Client: Which surface of the target does this binder cover?

Consultant: A mostly helical face of a DUF4760 domain-containing protein from the Klebsiella/Raoultella group, where nonpolar patches lie among charged, largely acidic side chains. The 64-residue minibinder lays two helices across it. All structures and binding effects discussed here are computed, not measured.

Client: The target sequence is: MEIGSVTDMISSFCNIVMAFSAAYAAYNAKKWFNRKTTENAHIQAIKLKDDIEKNLEYISSNYWILTSTIHEFRARPTAKKADEAYDDAMAIKSKITAINQLKTEIVKIENLGIKIINKEILINSVELCLNFYASACSIFHHHYETLSGEFSTTEDIYIELLDNLPNLRNEAIKQYDILLSHNFNSIFKAVD

The starting binder is: SAKETVYEAIRTAFRILRALQAENARLGGKSPAVKEGIKITNNIIVDLLLLHLEILEQMEREGQ

Folding the sequences together gives this model.
Amino acid sequence: MEIGSVTDMISSFCNIVMAFSAAYAAYNAKKWFNRKTTENAHIQAIKLKDDIEKNLEYISSNYWILTSTIHEFRARPTAKKADEAYDDAMAIKSKITAINQLKTEIVKIENLGIKIINKEILINSVELCLNFYASACSIFHHHYETLSGEFSTTEDIYIELLDNLPNLRNEAIKQYDILLSHNFNSIFKAVD
Amino acid sequence: SAKETVYEAIRTAFRILRALQAENARLGGKSPAVKEGIKITNNIIVDLLLLHLEILEQMEREGQ
Repeated sequence: MEIGSVTDMISSFCNIVMAFSAAYAAYNAKKWFNRKTTENAHIQAIKLKDDIEKNLEYISSNYWILTSTIHEFRARPTAKKADEAYDDAMAIKSKITAINQLKTEIVKIENLGIKIINKEILINSVELCLNFYASACSIFHHHYETLSGEFSTTEDIYIELLDNLPNLRNEAIKQYDILLSHNFNSIFKAVD
Repeated sequence: SAKETVYEAIRTAFRILRALQAENARLGGKSPAVKEGIKITNNIIVDLLLLHLEILEQMEREGQ
């Protein structure tokens, strides 16, 4: 009477084969997902570096327009120019929001399994952009405030912002050159 | 007021920034601690500028 013993042996063998098959399928699915995740993270890392480069380059390429607009307001302030300055401040505030999201993308890429070897270059670049645009936003908001008559309590900060803006532009040029001198592989590396 | 407090904090932060920039120049840019202080102070100024703008927007909504 070995039928029960043979049935138990066959059932145990089938369970072991099914367990190995399931483990093998899970391993391959995980390997496939890890490879796809890495490929998507690579694309996002390329876009991240490109977006940071564009924001740094934009500072220097648009600096003259910005300073000319500031000069024109200071030479002959009008209500129309003050209203335009408010619109400019709001547009810059939207850009600040977008730049802050680049910090989130840095963290997201690390969570997707890409090591950022030289994270400092990316962080310094984003912080310079934020400093420049927060300063520009405050300058234009001050021009709008000219309509409100609150000049004396903010004038010294306004002058400090104006005086510091060329320094921020010069630092952005230096940081842009640093960022461009580092190719993708010197900043990002897939974790093995 | 909150507006005036943030304004004084911004003024103080700029004084600190100018002092750190002067010390950095005196040391020929060779002090990591002074360079780090400049970075921290710049970040504080950005945060205070954005806070100041938020306070002004809140006052505008309240008819100020």

What does N43Q do in the binder's second helix?

Consultant: Predicted affinity is about the same, so the start remains the best design so far. N43 rests against target E127, while glutamine finds no steady partner, suggesting that this contact matters little.

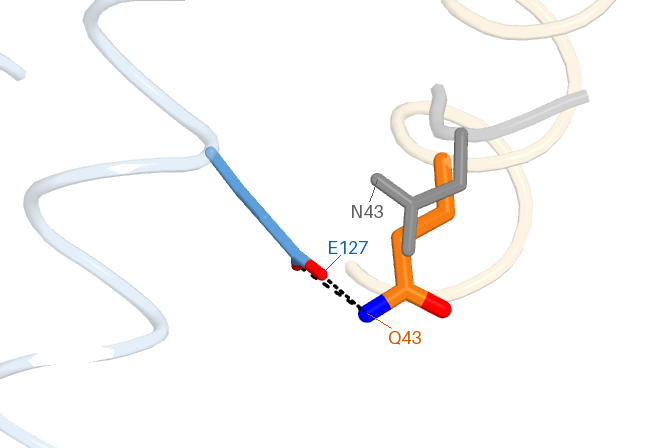
N43Q near target E127, with the old side chain gray, the new one orange and target residues blue. Throughout, dashed lines are the polar contacts of just the one model drawn; the discussion ignores those that don't recur across predictions.

Client: And L53F, farther along that helix?

Consultant: It brings a large predicted gain and is carried forward. Leucine touches target C137 and H141; phenylalanine keeps both and adds S138. The broad ring probably fills this patch more fully.

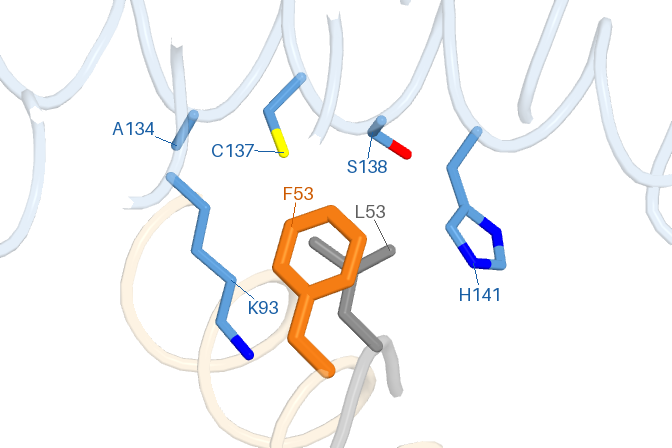
L53F among target C137, S138 and H141.

Client: What about R18K/L49M, one change on each helix?

Consultant: Predicted affinity falls sharply, and neither is kept. In the first helix, R18 forms salt bridges with target E160 and D163, whereas the shorter lysine reaches only E160. M49 retains leucine's contacts with target A134 and L161 but loses S138. Either change could be responsible.

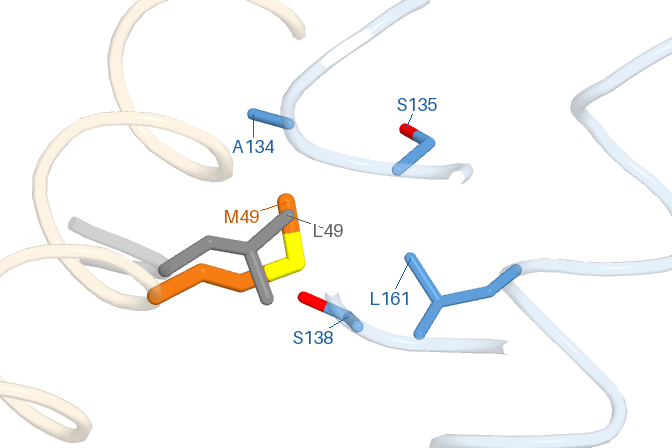
L49M beside target A134, S138 and L161.

Client: How does K39Q fare in the second helix?

Consultant: It is predicted to bind far worse, so lysine stays. K39 makes a salt bridge with target E120 and a hydrogen bond to N124. Neutral glutamine only grazes N124, and binder L49 also loses target S138. Which loss matters is unclear.

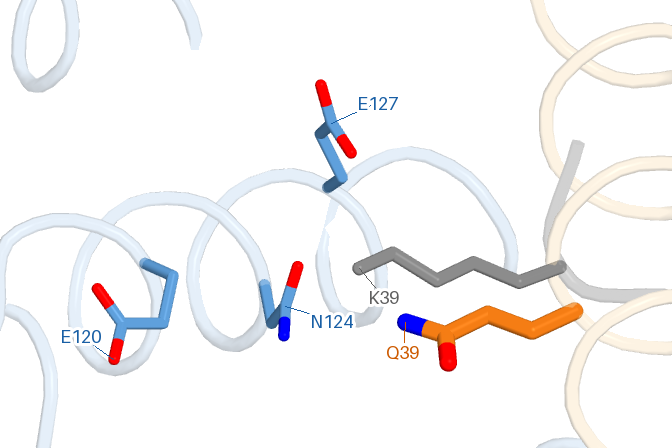
K39Q near target E120 and N124.

Client: What happens with R18N?

Consultant: The modelled interaction gets much weaker, and the change is dropped. Asparagine hydrogen-bonds to target E160, but the salt bridges to E160 and D163 disappear. This acidic pair seems to favor a long, positive side chain.

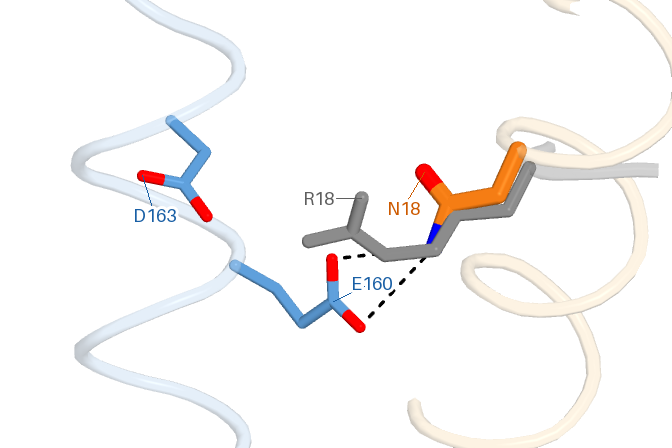
R18N beside target E160 and D163.

Client: And Y7W/K39Q?

Consultant: That gives a large predicted loss and is set aside. Y7, in the first helix, normally lies against target T154 and I157, but this variant cannot be placed reliably, so its contacts are unknown. Since K39Q is already costly alone, tryptophan's effect remains open.

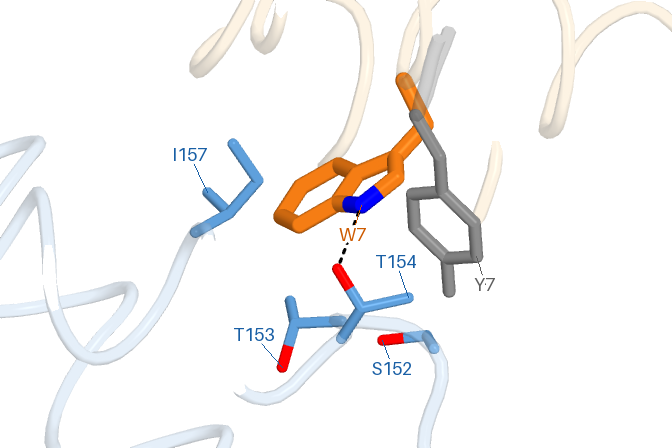
Y7W near target T154 and I157.

Client: What does an aromatic ring do in R18Y?

Consultant: Predicted affinity drops steeply, so arginine remains. Tyrosine lies against target I157, E160 and N164 but cannot form the salt bridges. The binder also shifts, with its Y7 and I10 leaving target I157. Packing apparently cannot replace charge pairing here.

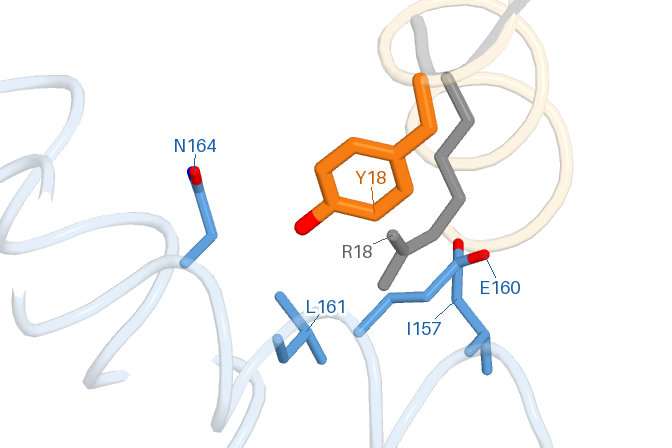
R18Y near target I157, E160 and N164, with the earlier binder superimposed on the variant.

Client: How about Q21S/N42F?

Consultant: The pair is predicted to bind much worse and is discarded. Q21 and N42, one on each binder helix, both hydrogen-bond to target N164. Serine may be too short for that, and phenylalanine lacks a polar group, but the variant's placement is too uncertain to confirm either explanation.

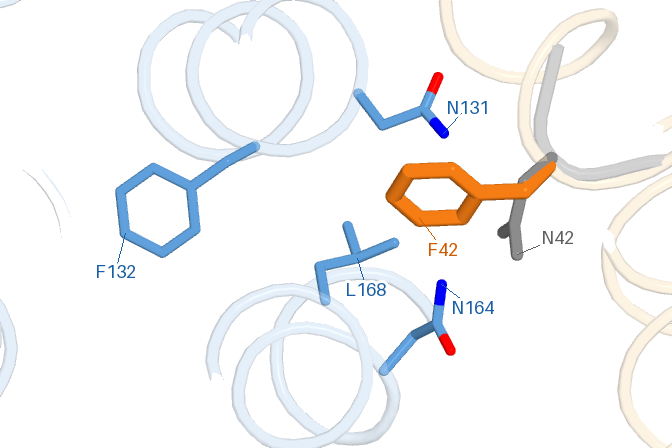
N42F near target N131, N164 and L168, with the variant superimposed on the earlier design.

Client: What comes of V46R, in the middle of the second helix?

Consultant: Predicted affinity rises, and V46R joins L53F in the best design so far. Arginine preserves valine's packing against target L130, N131 and A134, adding a salt bridge to E127 and a hydrogen bond to N131. These additions seem to outweigh the nearby positive charge of target K103 and binder N43's loss of contact with E127.

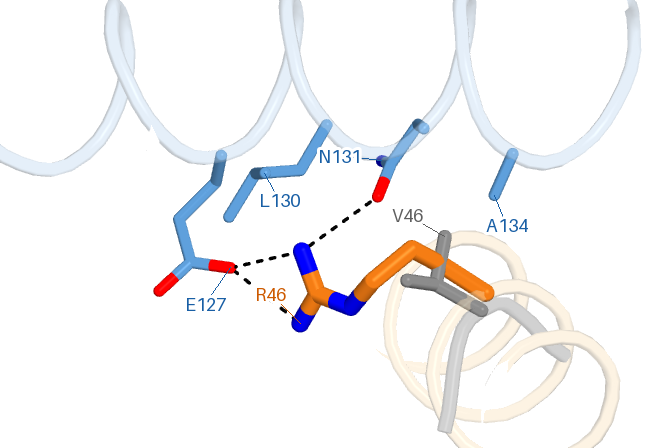
V46R among target E127, L130, N131 and A134.

Client: And E57L, toward that helix's end?

Consultant: The modelled interaction is essentially unchanged, so glutamate stays. A salt bridge with target K93 gives way to nonpolar contact with M90, apparently an even trade.

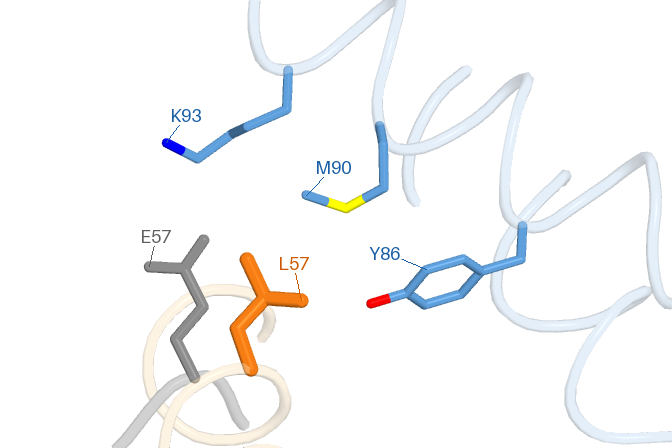
E57L beside target Y86, M90 and K93.

Client: What about N43R/F53L?

Consultant: Predicted affinity holds level, and the pair is not adopted. N43's hydrogen bond to target N131 is replaced by arginine's salt bridge with E127 and hydrogen bond to N124. Leucine at 53 gives up target S138. Given phenylalanine's earlier advantage, arginine may be offsetting a loss, though this trial does not separate them.

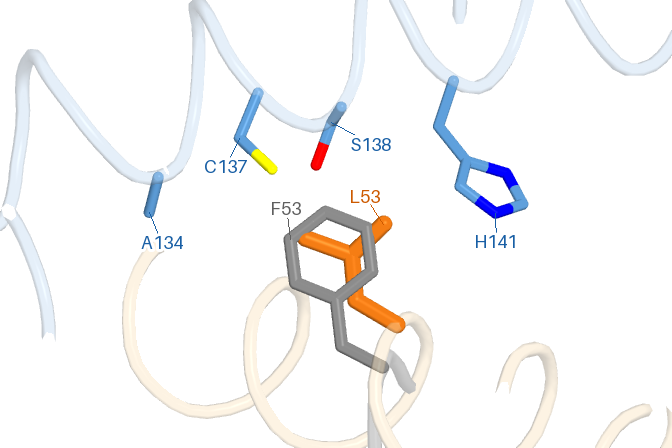
F53L among target C137, S138 and H141.

Client: How does R18Y/N42F compare?

Consultant: The predicted loss is large, and neither change stays. It removes the arginine that pairs with target E160 and D163, and the asparagine that meets N164 and L168. No dependable bound arrangement emerges. Both N42F variants fare poorly, but neither isolates that change.

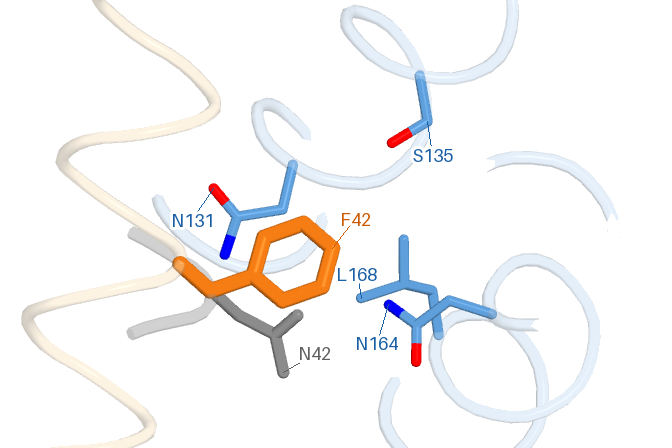
N42F near target N131, N164 and L168.

Client: What does E57W do?

Consultant: It is predicted to bind worse and is left out. Tryptophan leans on target M90 and K93 in place of the K93 salt bridge. Leucine loses that bridge without penalty, so the ring's bulk or shape is the likelier problem.

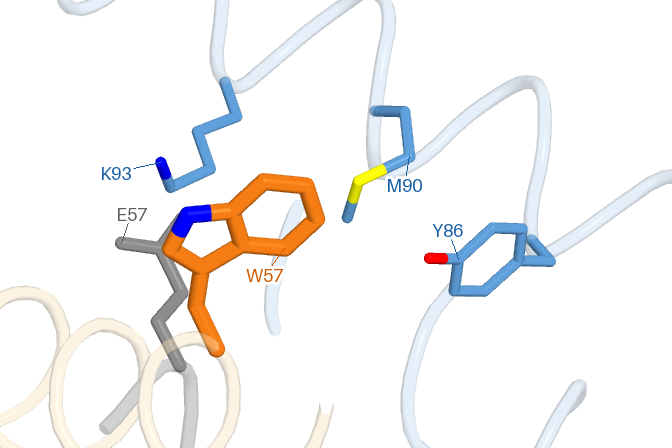
E57W beside target Y86, M90 and K93.

Client: And Y7E/E60R, near opposite ends of the chain?

Consultant: The modelled interaction gets stronger, and both changes are carried forward. E7 retains tyrosine's contact with target I157 and also touches T154. E60 has no steady partner, whereas R60 hydrogen-bonds to target Y86 and lies against Y86 and Y144. Nearby, binder F53 trades target S138 for M90 and K93, and binder E57 loses its salt bridge. Arginine suits aromatic neighbors, but the credit belongs to the pair.

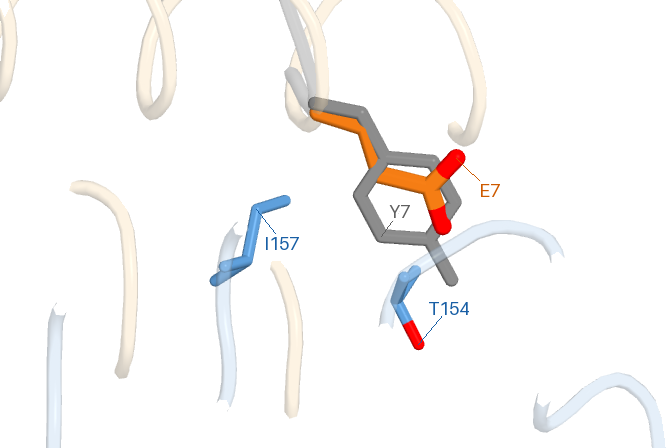
Y7E beside target T154 and I157.

Client: What happens with N42D?

Consultant: There is no clear predicted gain or loss, so asparagine remains. Aspartate keeps the hydrogen bond to target N164 but loses L168, and binder K39's bridge to target E120 also lapses. A small polar side chain that reaches N164 may be enough.

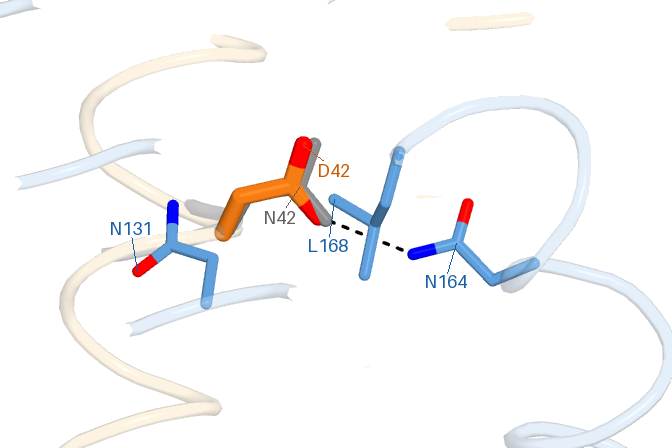
N42D near target N131, N164 and L168.

Client: And K39M?

Consultant: It is predicted to bind about equally well, and lysine is retained. Methionine loses the bridge to target E120 and only brushes N124, much like glutamine, so these contacts do not explain their different outcomes. The surrounding binder now differs too, and in this setting the bridge appears dispensable.

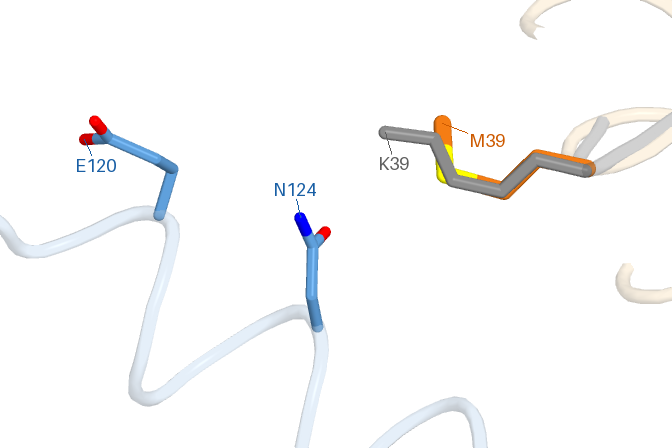
K39M near target E120 and N124.

Client: Which design is best overall?

Consultant: The one carrying Y7E/V46R/L53F/E60R. It is predicted to bind far better than the start, with a confidently modelled interface. Its sequence is: SAKETVEEAIRTAFRILRALQAENARLGGKSPAVKEGIKITNNIIRDLLLLHFEILEQMRREGQ

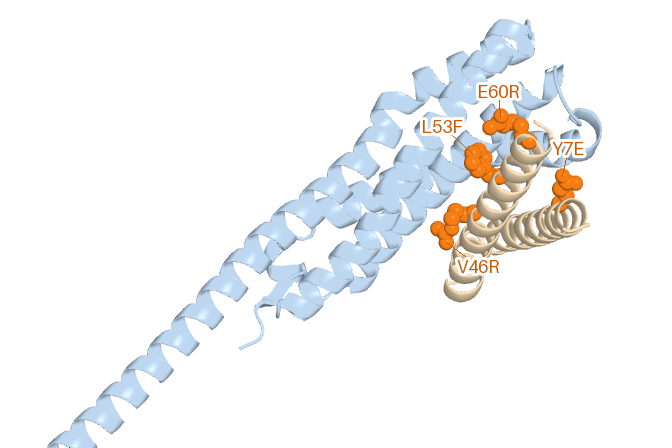
The whole complex, with the target pale blue, the binder pale orange and the Y7E/V46R/L53F/E60R side chains as orange spheres.

Client: So what does this target want from a binder?

Consultant: On the first helix, the predictions favor arginine at 18, spanning target E160 and D163. Binder R11 pairs with target D156, while binder I10 and F14 cover target I157 and L161, though no trial varies those positions.

On the second helix, they favor arginine at 46, combining packing with a bridge to target E127, and phenylalanine at 53 against target C137 and H141. Binder R60, beside target Y86 and Y144, is favored together with binder E7. Small polar side chains suit position 42, while 43 seems tolerant.

The predictions argue against replacing R18 with asparagine or tyrosine, and against Q21S/N42F, which alters both partners of target N164. They also disfavor tryptophan at 57 and glutamine at 39, although leucine at 57 and methionine at 39 are tolerated in the designs where they appear.